# Mutating a minibinder against a dehydratase

Target dehydratase: MMWYEDIEPGRVSELGSYTFTADDIVGFASQFDPQPFHLSDEAARNSLFGRLAASGWQTASVFMKLNVERIERNKAAYIARGETPPALGPSPGFDNMRWPRPVLAGDTVTYRSTTLSKRLSATRAGWGLFQELNEGFNQNGDKVFEFTANVFAPVRLAGAA

Starting binder: GLSRAEQKKILEALRKVKDDLVEKIKKKEGMSKKAKKTAETATELFDPTLDMAMNVDDYKEDLGIESEEDEQKFFQSAVQWIMLFLLVLPWLLQ

Computed backbone of the complex, before any changes:
């Protein structure tokens, strides 16, 4: 959550990291994506992954958690400066989420967001829109997660009180 | 492709699932104040996105939505985002 005016095209925001332990991988997959190669190393050895691999949905879910935490940090920062935080704008979804490489048991994935552009809304007075590239990289620097989102942000001068 | 009426029915069903999940989170013992706050922040993101999907005509120019195919693609993307969030939120708050 940021006022439109505070959004800076080209800025990279580090979201944080998560280590995909075997226990976490099996725990998630048993509930949400119970494929054999997400449930045991034994099954995974006979798969294209060769090792216990995390569900792609787990990789996306870790991003979502870190993104919510970023929203909370941004809100707290506004309050600490004595400023009113902006209202949350809709996030209209994304172009094709993809997983270029698997996340294996023991991998640590670091997530970042890059602001690509911003513009004022053509139809919603007091709102802008920005495009954000979201990425996850394993400990070897390999990209394991990616999508681009559009996000609405309110204009401070039009609606801030 | 789904009609606007069918799309709205799906979106209202997702809102109901969200409301039920939020109530379960509020009542769940053992969740930290931080975890409950994170769930509330996540649900605050949910309603504006749902409302946008129900009112796509207000957003078409901003999102480059020009055809019925673009509308169906937008609807599917919004539903996928919402469903991913709802399915994994309790796990993320552990």
């Amino acid at each position: 959550m940021m006022w439109y005016e505070d959004i800076e095209p080209g800025r990279v925001s580090e979201l944080g990291s998560y280590t995909f332990t075997a226990d976490d991988i099996v725990g998630f997959a048993s509930q949400f994506d119970p494929q054999p190669f997400h449930l045991s190393d034994e099954a995974a050895r006979n798969s294209l992954f060769g090792r216990l691999a995390a569900s792609g949905w787990q990789t996306a879910s870790v991003f979502m958690k870190l993104n919510v935490e970023r929203i909370e940090r941004n809100k707290a920062a506004y309050i600490a400066r004595g400023e009113t935080p902006p209202a949350l704008g809709p996030s209209p979804g994304f172009d094709n989420m993809r997983w270029p490489r698997p996340v294996l048991a023991g991998d640590t994935v670091t997530y970042r967001s890059t602001t690509l552009s911003k513009r004022l809304s053509a139809t919603r007075a007091g709102w802008g829109l920005f495009q954000e590239l979201n990425e996850g990289f394993n400990q070897n620097g390999d990209k394991v997660f990616e999508f681009t989102a559009n996000v609405f942000a309110p204009v401070r001068l039009a609606g801030a009180a | 492709g789904l009609s606007r009426a069918e799309q709205k029915k799906i979106l209202e069903a997702l809102r109901k699932v969200k409301d039920d999940l939020v109530e379960k989170i509020k009542k769940k013992e053992g969740m930290s104040k931080k975890a409950k706050k994170t769930a509330e922040t996540a649900t605050e993101l949910f309603d504006p996105t749902l409302d946008m999907a129900m009112n796509v005509d207000d957003y078409k120019e901003d999102l480059g939505i020009e055809s019925e195919e673009d509308e169906q693609k937008f609807f599917q993307s919004a539903v996928q985002w919402i469903m991913l969030f709802l399915l994994v939120l309790p796990w993320l708050l552990q």

Every structure and binding outcome here was computed, and none was measured.

## T49D + F85L

T49D + F85L was predicted to strengthen binding over the starting design and became the reference. Asp49, in the binder's helix 2, kept threonine's hydrogen bond to the backbone of target Ser91, while Leu85, in helix 4, lay against target Met64 as phenylalanine had. A carboxylate may accept that bond more effectively, but contacts also shifted elsewhere, and neither mutation can be credited alone.

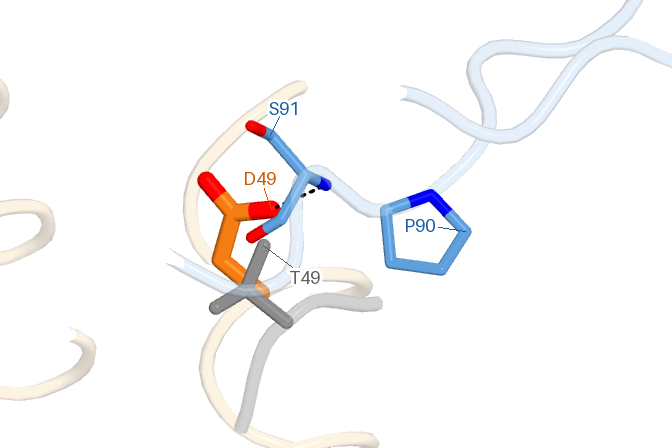
T49D near target Pro90 and Ser91, with the old side chain gray, the new one orange and target residues blue. Throughout, dashed lines are the polar contacts of just the one model drawn; the description keeps to bonds found in a majority of the models.

## P48L

P48L ranked higher and was carried forward. In the binder's helix 2, proline had touched target Pro90, and leucine reached target Leu88 as well, although binder Glu44 lost a salt bridge to target Lys75. Proline cannot donate a helical backbone hydrogen bond, so its removal may have mattered more than the added contact.

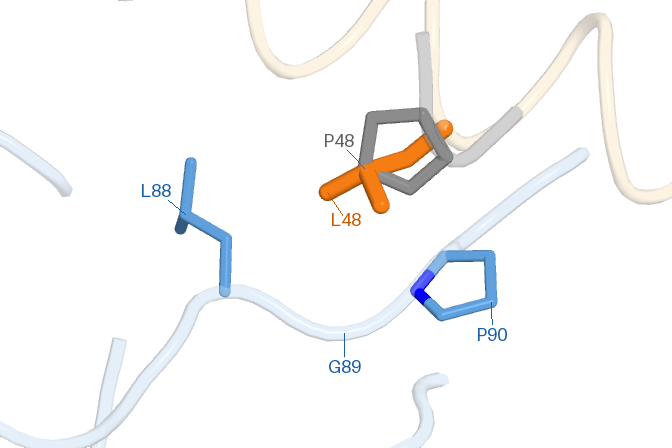
P48L beside target Leu88, Gly89 and Pro90.

## K37I + T38I

K37I + T38I left predicted binding essentially unchanged, so the reference stayed. Binder Ile37 rested against target Glu72 as lysine had, and binder Ile38 settled onto target Val68 and Glu69, which threonine had only grazed. Extra hydrocarbon brought no evident benefit on this partly acidic surface.

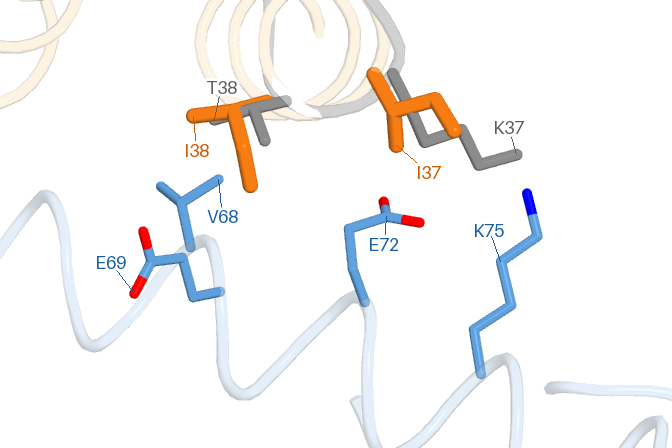
K37I + T38I near target Val68, Glu69, Glu72 and Lys75.

## T38V + A42R

T38V + A42R was predicted to weaken binding and was dropped. Binder Val38 pressed closer to target Val68. Binder Arg42 kept alanine's contact with that valine and hydrogen-bonded to the backbone of target Met64. However, binder Thr41 lost its packing against target Ile71 and Glu72, suggesting that the long arginine had nudged helix 2 aside.

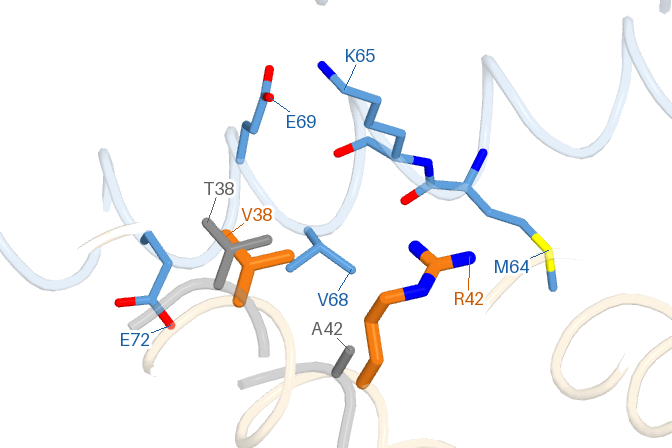
T38V + A42R near target Met64, Val68 and Glu72.

## E44R + M52I

E44R + M52I ranked level with the reference and was not kept. Binder Ile52 added target Phe152 to methionine's partners, target Pro90 and Pro92. Binder Arg44 still touched target Leu88 but brought positive charge near target Lys75, so a small gain and a small penalty may have cancelled.

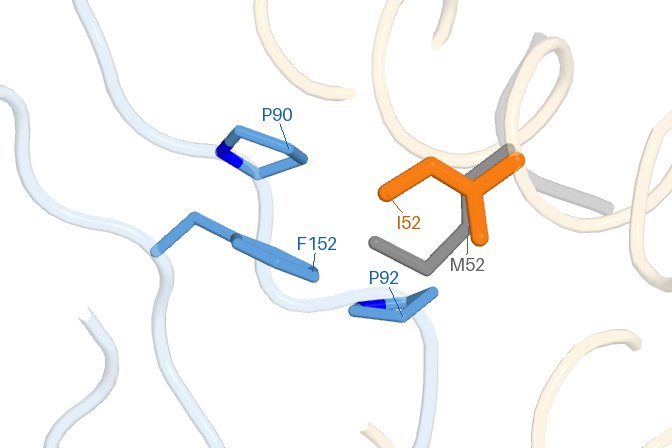
M52I against target Pro90, Pro92 and Phe152.

## L45V + S77Y

With L45V + S77Y, predicted binding hardly moved, and the reference stood. Binder Val45, like leucine, only skimmed target Ile71 and Leu88. In the binder's helix 4, Tyr77 spread across target Gly93, Phe94 and Asp95, where serine had met just Phe94, yet the wider coverage gave no net advantage.

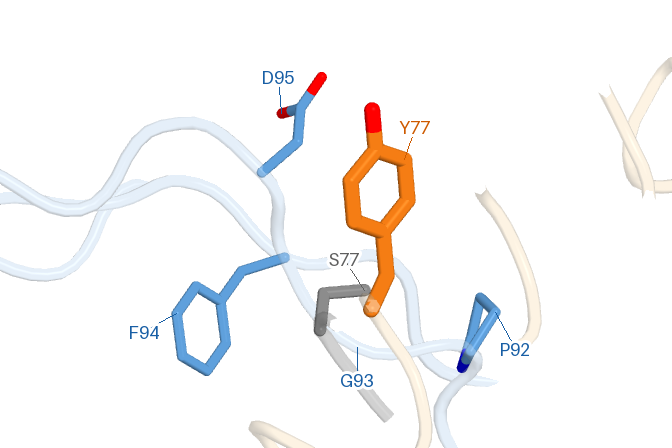
S77Y alongside target Gly93, Phe94 and Asp95.

## E44M + Q80W

E44M + Q80W was comparable by the score and was set aside. Binder Met44 retained glutamate's contact with target Leu88, and binder Trp80 added target Phe94 to glutamine's contact with target Trp57. An indole suits such aromatic neighbours, and the contacts did not explain the lack of a gain.

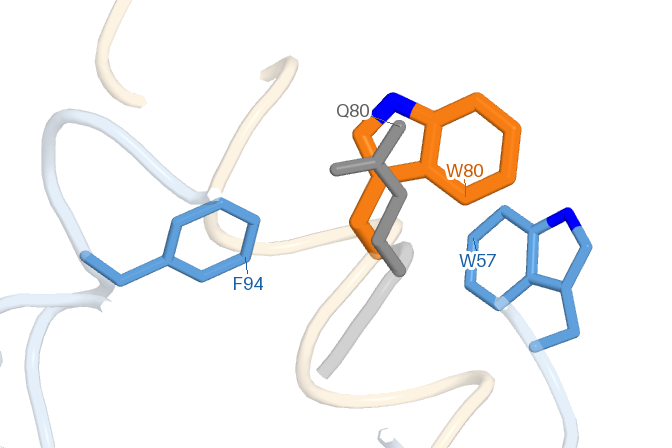
Q80W near target Trp57 and Phe94.

## L87A

L87A was predicted neither to boost nor to diminish binding, leaving the reference in place. In the binder's helix 4, leucine had leaned on target Phe32 and Ser61, whereas alanine merely brushed Ser61. Those contacts evidently contributed little.

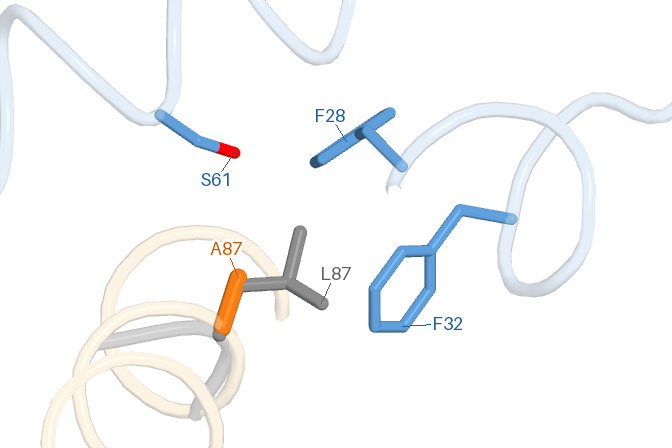
L87A facing target Phe28, Phe32 and Ser61.

## L45H + L87F

L45H + L87F ranked alongside the reference and was not adopted. Binder His45 replaced leucine's glancing contacts with packing against target Leu88 and a hydrogen bond to target Ser91. Binder Phe87 extended leucine's reach to target Phe28. Together with the alanine mutant, this suggested that size mattered little at binder position 87.

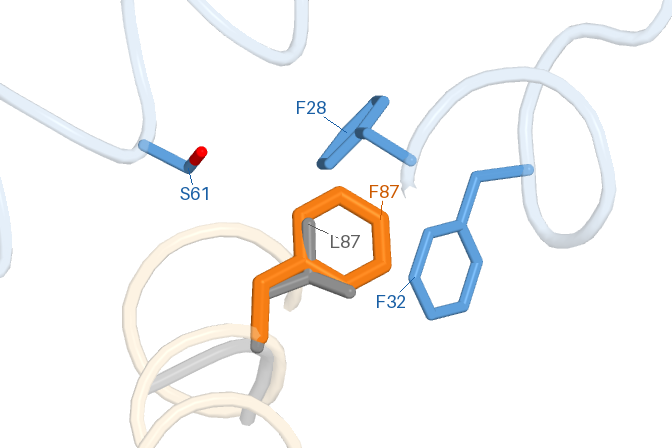
L87F near target Phe28, Phe32 and Ser61.

## K9E + L48A

K9E + L48A made no appreciable predicted difference, and the reference remained. Binder position 9, in helix 1, had no persistent target contact with either charge. Binder Ala48 kept target Pro90 but released target Leu88. That tolerance supported the idea that P48L had helped mainly by removing proline.

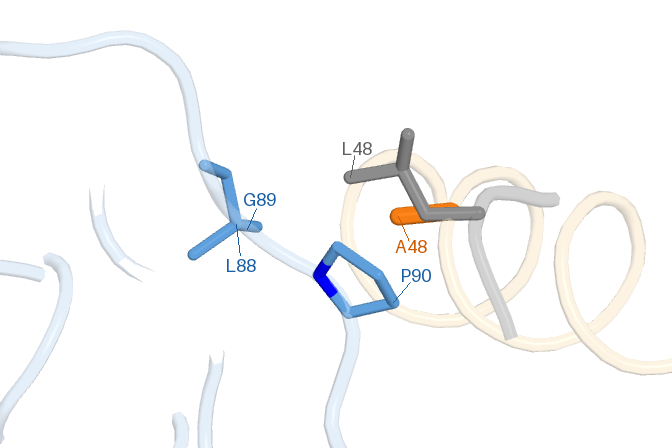
L48A beside target Leu88, Gly89 and Pro90.

## A42R + D49S

A42R + D49S was inferior by the score and was discarded. Binder Ser49 lost aspartate's hydrogen bond to the backbone of target Ser91. Binder Arg42 touched target Val68 as alanine had, but binder Thr41 again lost its packing against target Ile71 and Glu72. Either mutation could have been responsible, though the recurring loss cast suspicion on arginine.

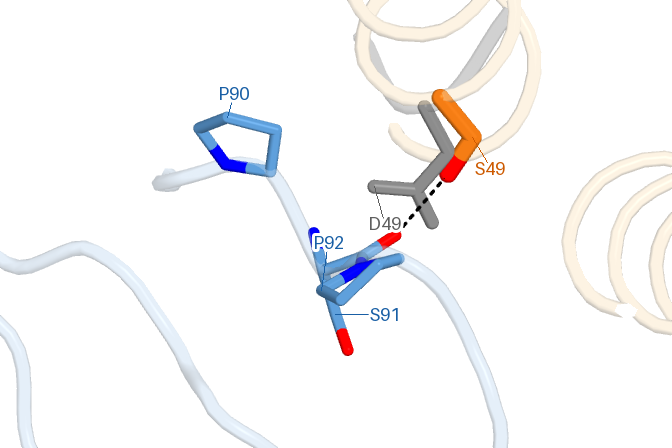
D49S near target Pro90, Ser91 and Pro92.

## K34N + K37Y

Predicted binding held steady with K34N + K37Y, which was not retained. Binder position 34 made no lasting target contact before or after, and binder Tyr37 only grazed target Glu72, where lysine had rested. Neither positive charge appeared essential.

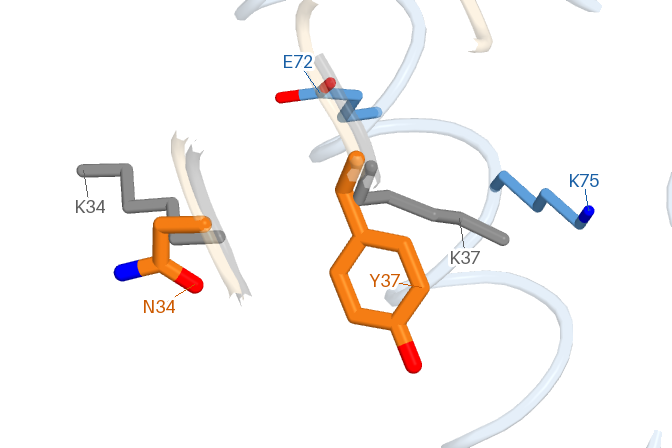
K34N + K37Y near target Glu72 and Lys75.

## M52W + L84W

M52W + L84W ranked neither higher nor lower, so the reference was unchanged. Binder Trp52 kept target Pro90 but traded target Pro92 for Arg124 and Phe152. Binder Trp84 retained leucine's target partners, Trp57, Ala60, Met64 and Met97, and added Phe94, Phe145 and Phe147. This hydrophobic pocket accommodated the large ring, but binder Asp49 and Trp81 each lost some packing, perhaps offsetting any benefit.

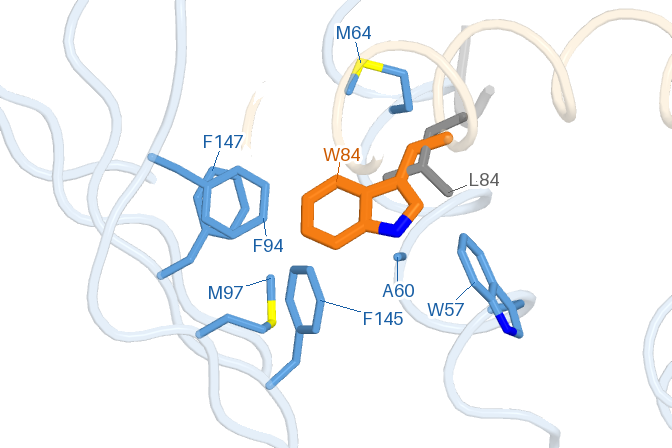
L84W among target Trp57, Met64, Phe94, Phe145 and Phe147.

## A78M

A78M was predicted to bind much like the reference and was left behind. In the binder's helix 4, alanine had skimmed target Gly93, whereas methionine reached target Pro92. Binder Leu63 and Phe74 had flanked that proline from the start, so further coverage may have been redundant.

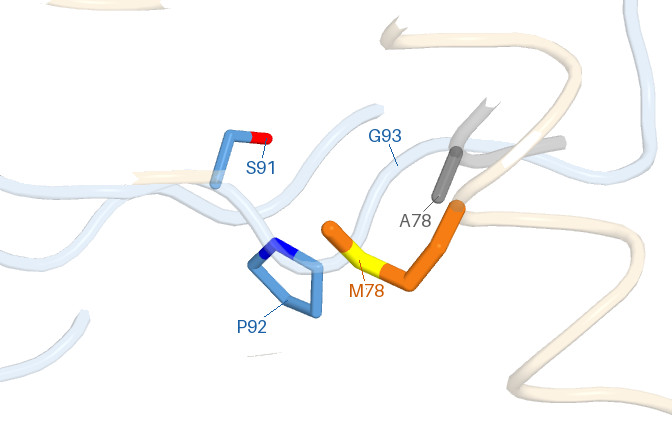
A78M near target Ser91, Pro92 and Gly93.

## D62T + W81F

D62T + W81F was equivalent by the score and did not displace the reference. In the binder's helix 3, Thr62 kept the backbone hydrogen bond to target Arg119 but exchanged aspartate's bonds to target Ser121 and Ala122 for one to Thr123. Binder Phe81 preserved tryptophan's contacts with target Met64, Ser91 and Phe147, swapping target Phe63 and Gly93 for Phe94. Each replacement probably retained enough of the original chemistry.

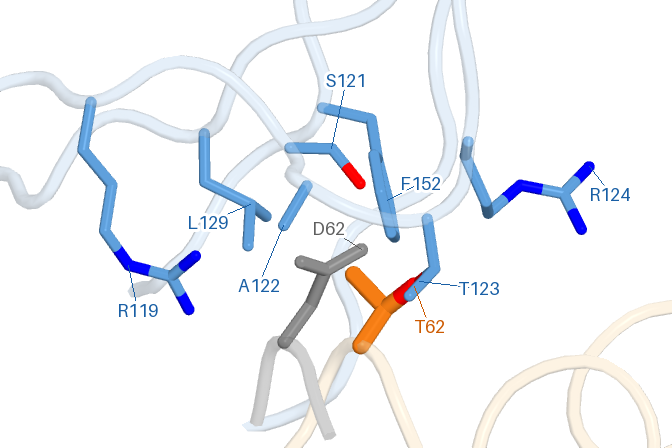
D62T near target Arg119, Ser121, Ala122 and Thr123.

## K34E + K37M

K34E + K37M had no clear effect on predicted binding and was not kept. Binder Glu34, like lysine, found no stable partner, and binder Met37 reproduced lysine's contact with target Glu72. Even reversing a charge seemed unimportant at this end of helix 2.

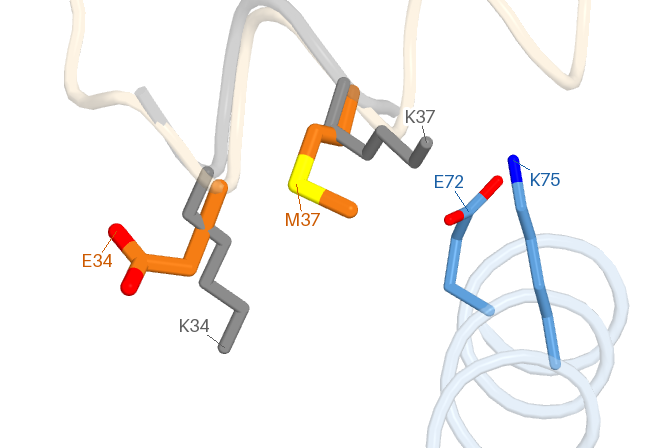
K34E + K37M near target Glu72 and Lys75.

## L84V + P90A

L84V + P90A was predicted to boost binding and became the reference. Binder Val84 held onto target Trp57, Ala60 and Met64, giving up Met97. Binder Ala90 met target Phe32, where proline had made no consistent contact, and binder Leu87 gained target Trp57. Removing proline may have let helix 4 seat better, although the smaller valine could also have contributed.

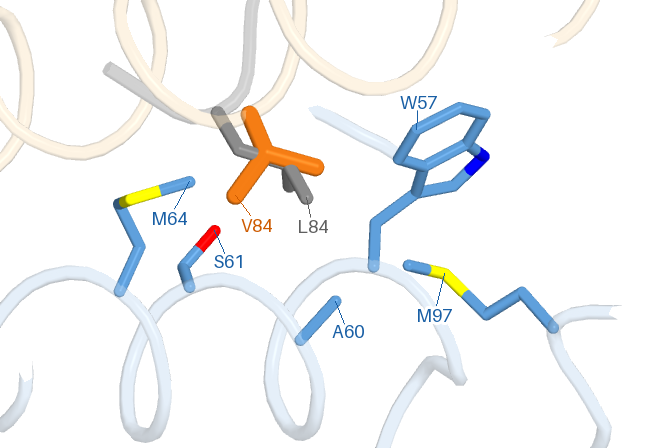
L84V near target Trp57, Ala60, Met64 and Met97.

## E44D + V88I

E44D + V88I ranked lower and was rejected. The shorter binder Asp44 drew back from target Leu88. Binder Ile88 kept valine's contacts with target Ser61 and Met64 but lost Lys65, while binder Trp91 shifted from target Tyr18 toward Phe28 and Phe32. The extra carbon may have disturbed helix 4, but the two mutations were not separated.

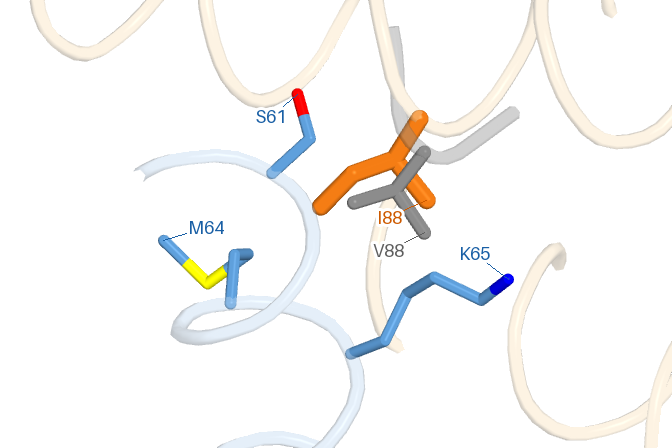
V88I against target Ser61, Met64 and Lys65.

## The design with P48L + T49D + L84V + F85L + P90A

This mutant was the best overall, ranking far higher than the starting design, with a confidently predicted interface.

Final binder: GLSRAEQKKILEALRKVKDDLVEKIKKKEGMSKKAKKTAETATELFDLDLDMAMNVDDYKEDLGIESEEDEQKFFQSAVQWIMVLLLVLAWLLQ

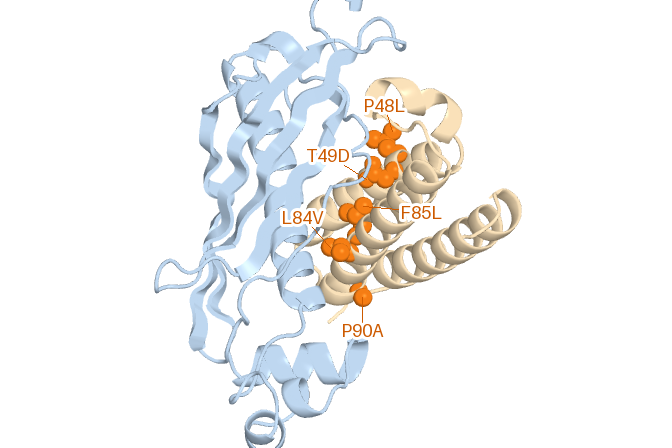
The final complex, with the target pale blue, the binder pale orange and side chains that differ from the start as orange spheres.

## What this target wants from a binder

The predictions favor a proline-free, hydrophobic face on the binder's helix 4. An aromatic residue at position 81 and compact Val84, Leu85 and Val88 covered target Met64 and its neighbours, while binder Ala90 met target Phe32 and binder Trp91 reached target Tyr18, Val62 and Lys65.

Along the target loop from Leu88 to Pro92, they favor leucine or alanine over proline at binder position 48, a hydrogen-bonding aspartate at 49 and a hydrophobic residue at 52. Binder Thr41 held target Val68, Ile71 and Glu72, and a small polar residue at binder position 62 hydrogen-bonded to the target segment from Arg119 to Thr123.

On the binder, the predictions argue against arginine at 42 and, more tentatively, serine at 49, aspartate at 44 and isoleucine at 88, although each was tested only in a pair. Added bulk at 52, 77, 78, 80, 84 or 87 widened contacts without a predicted gain, whereas a proline left a helix in both of the later improvements.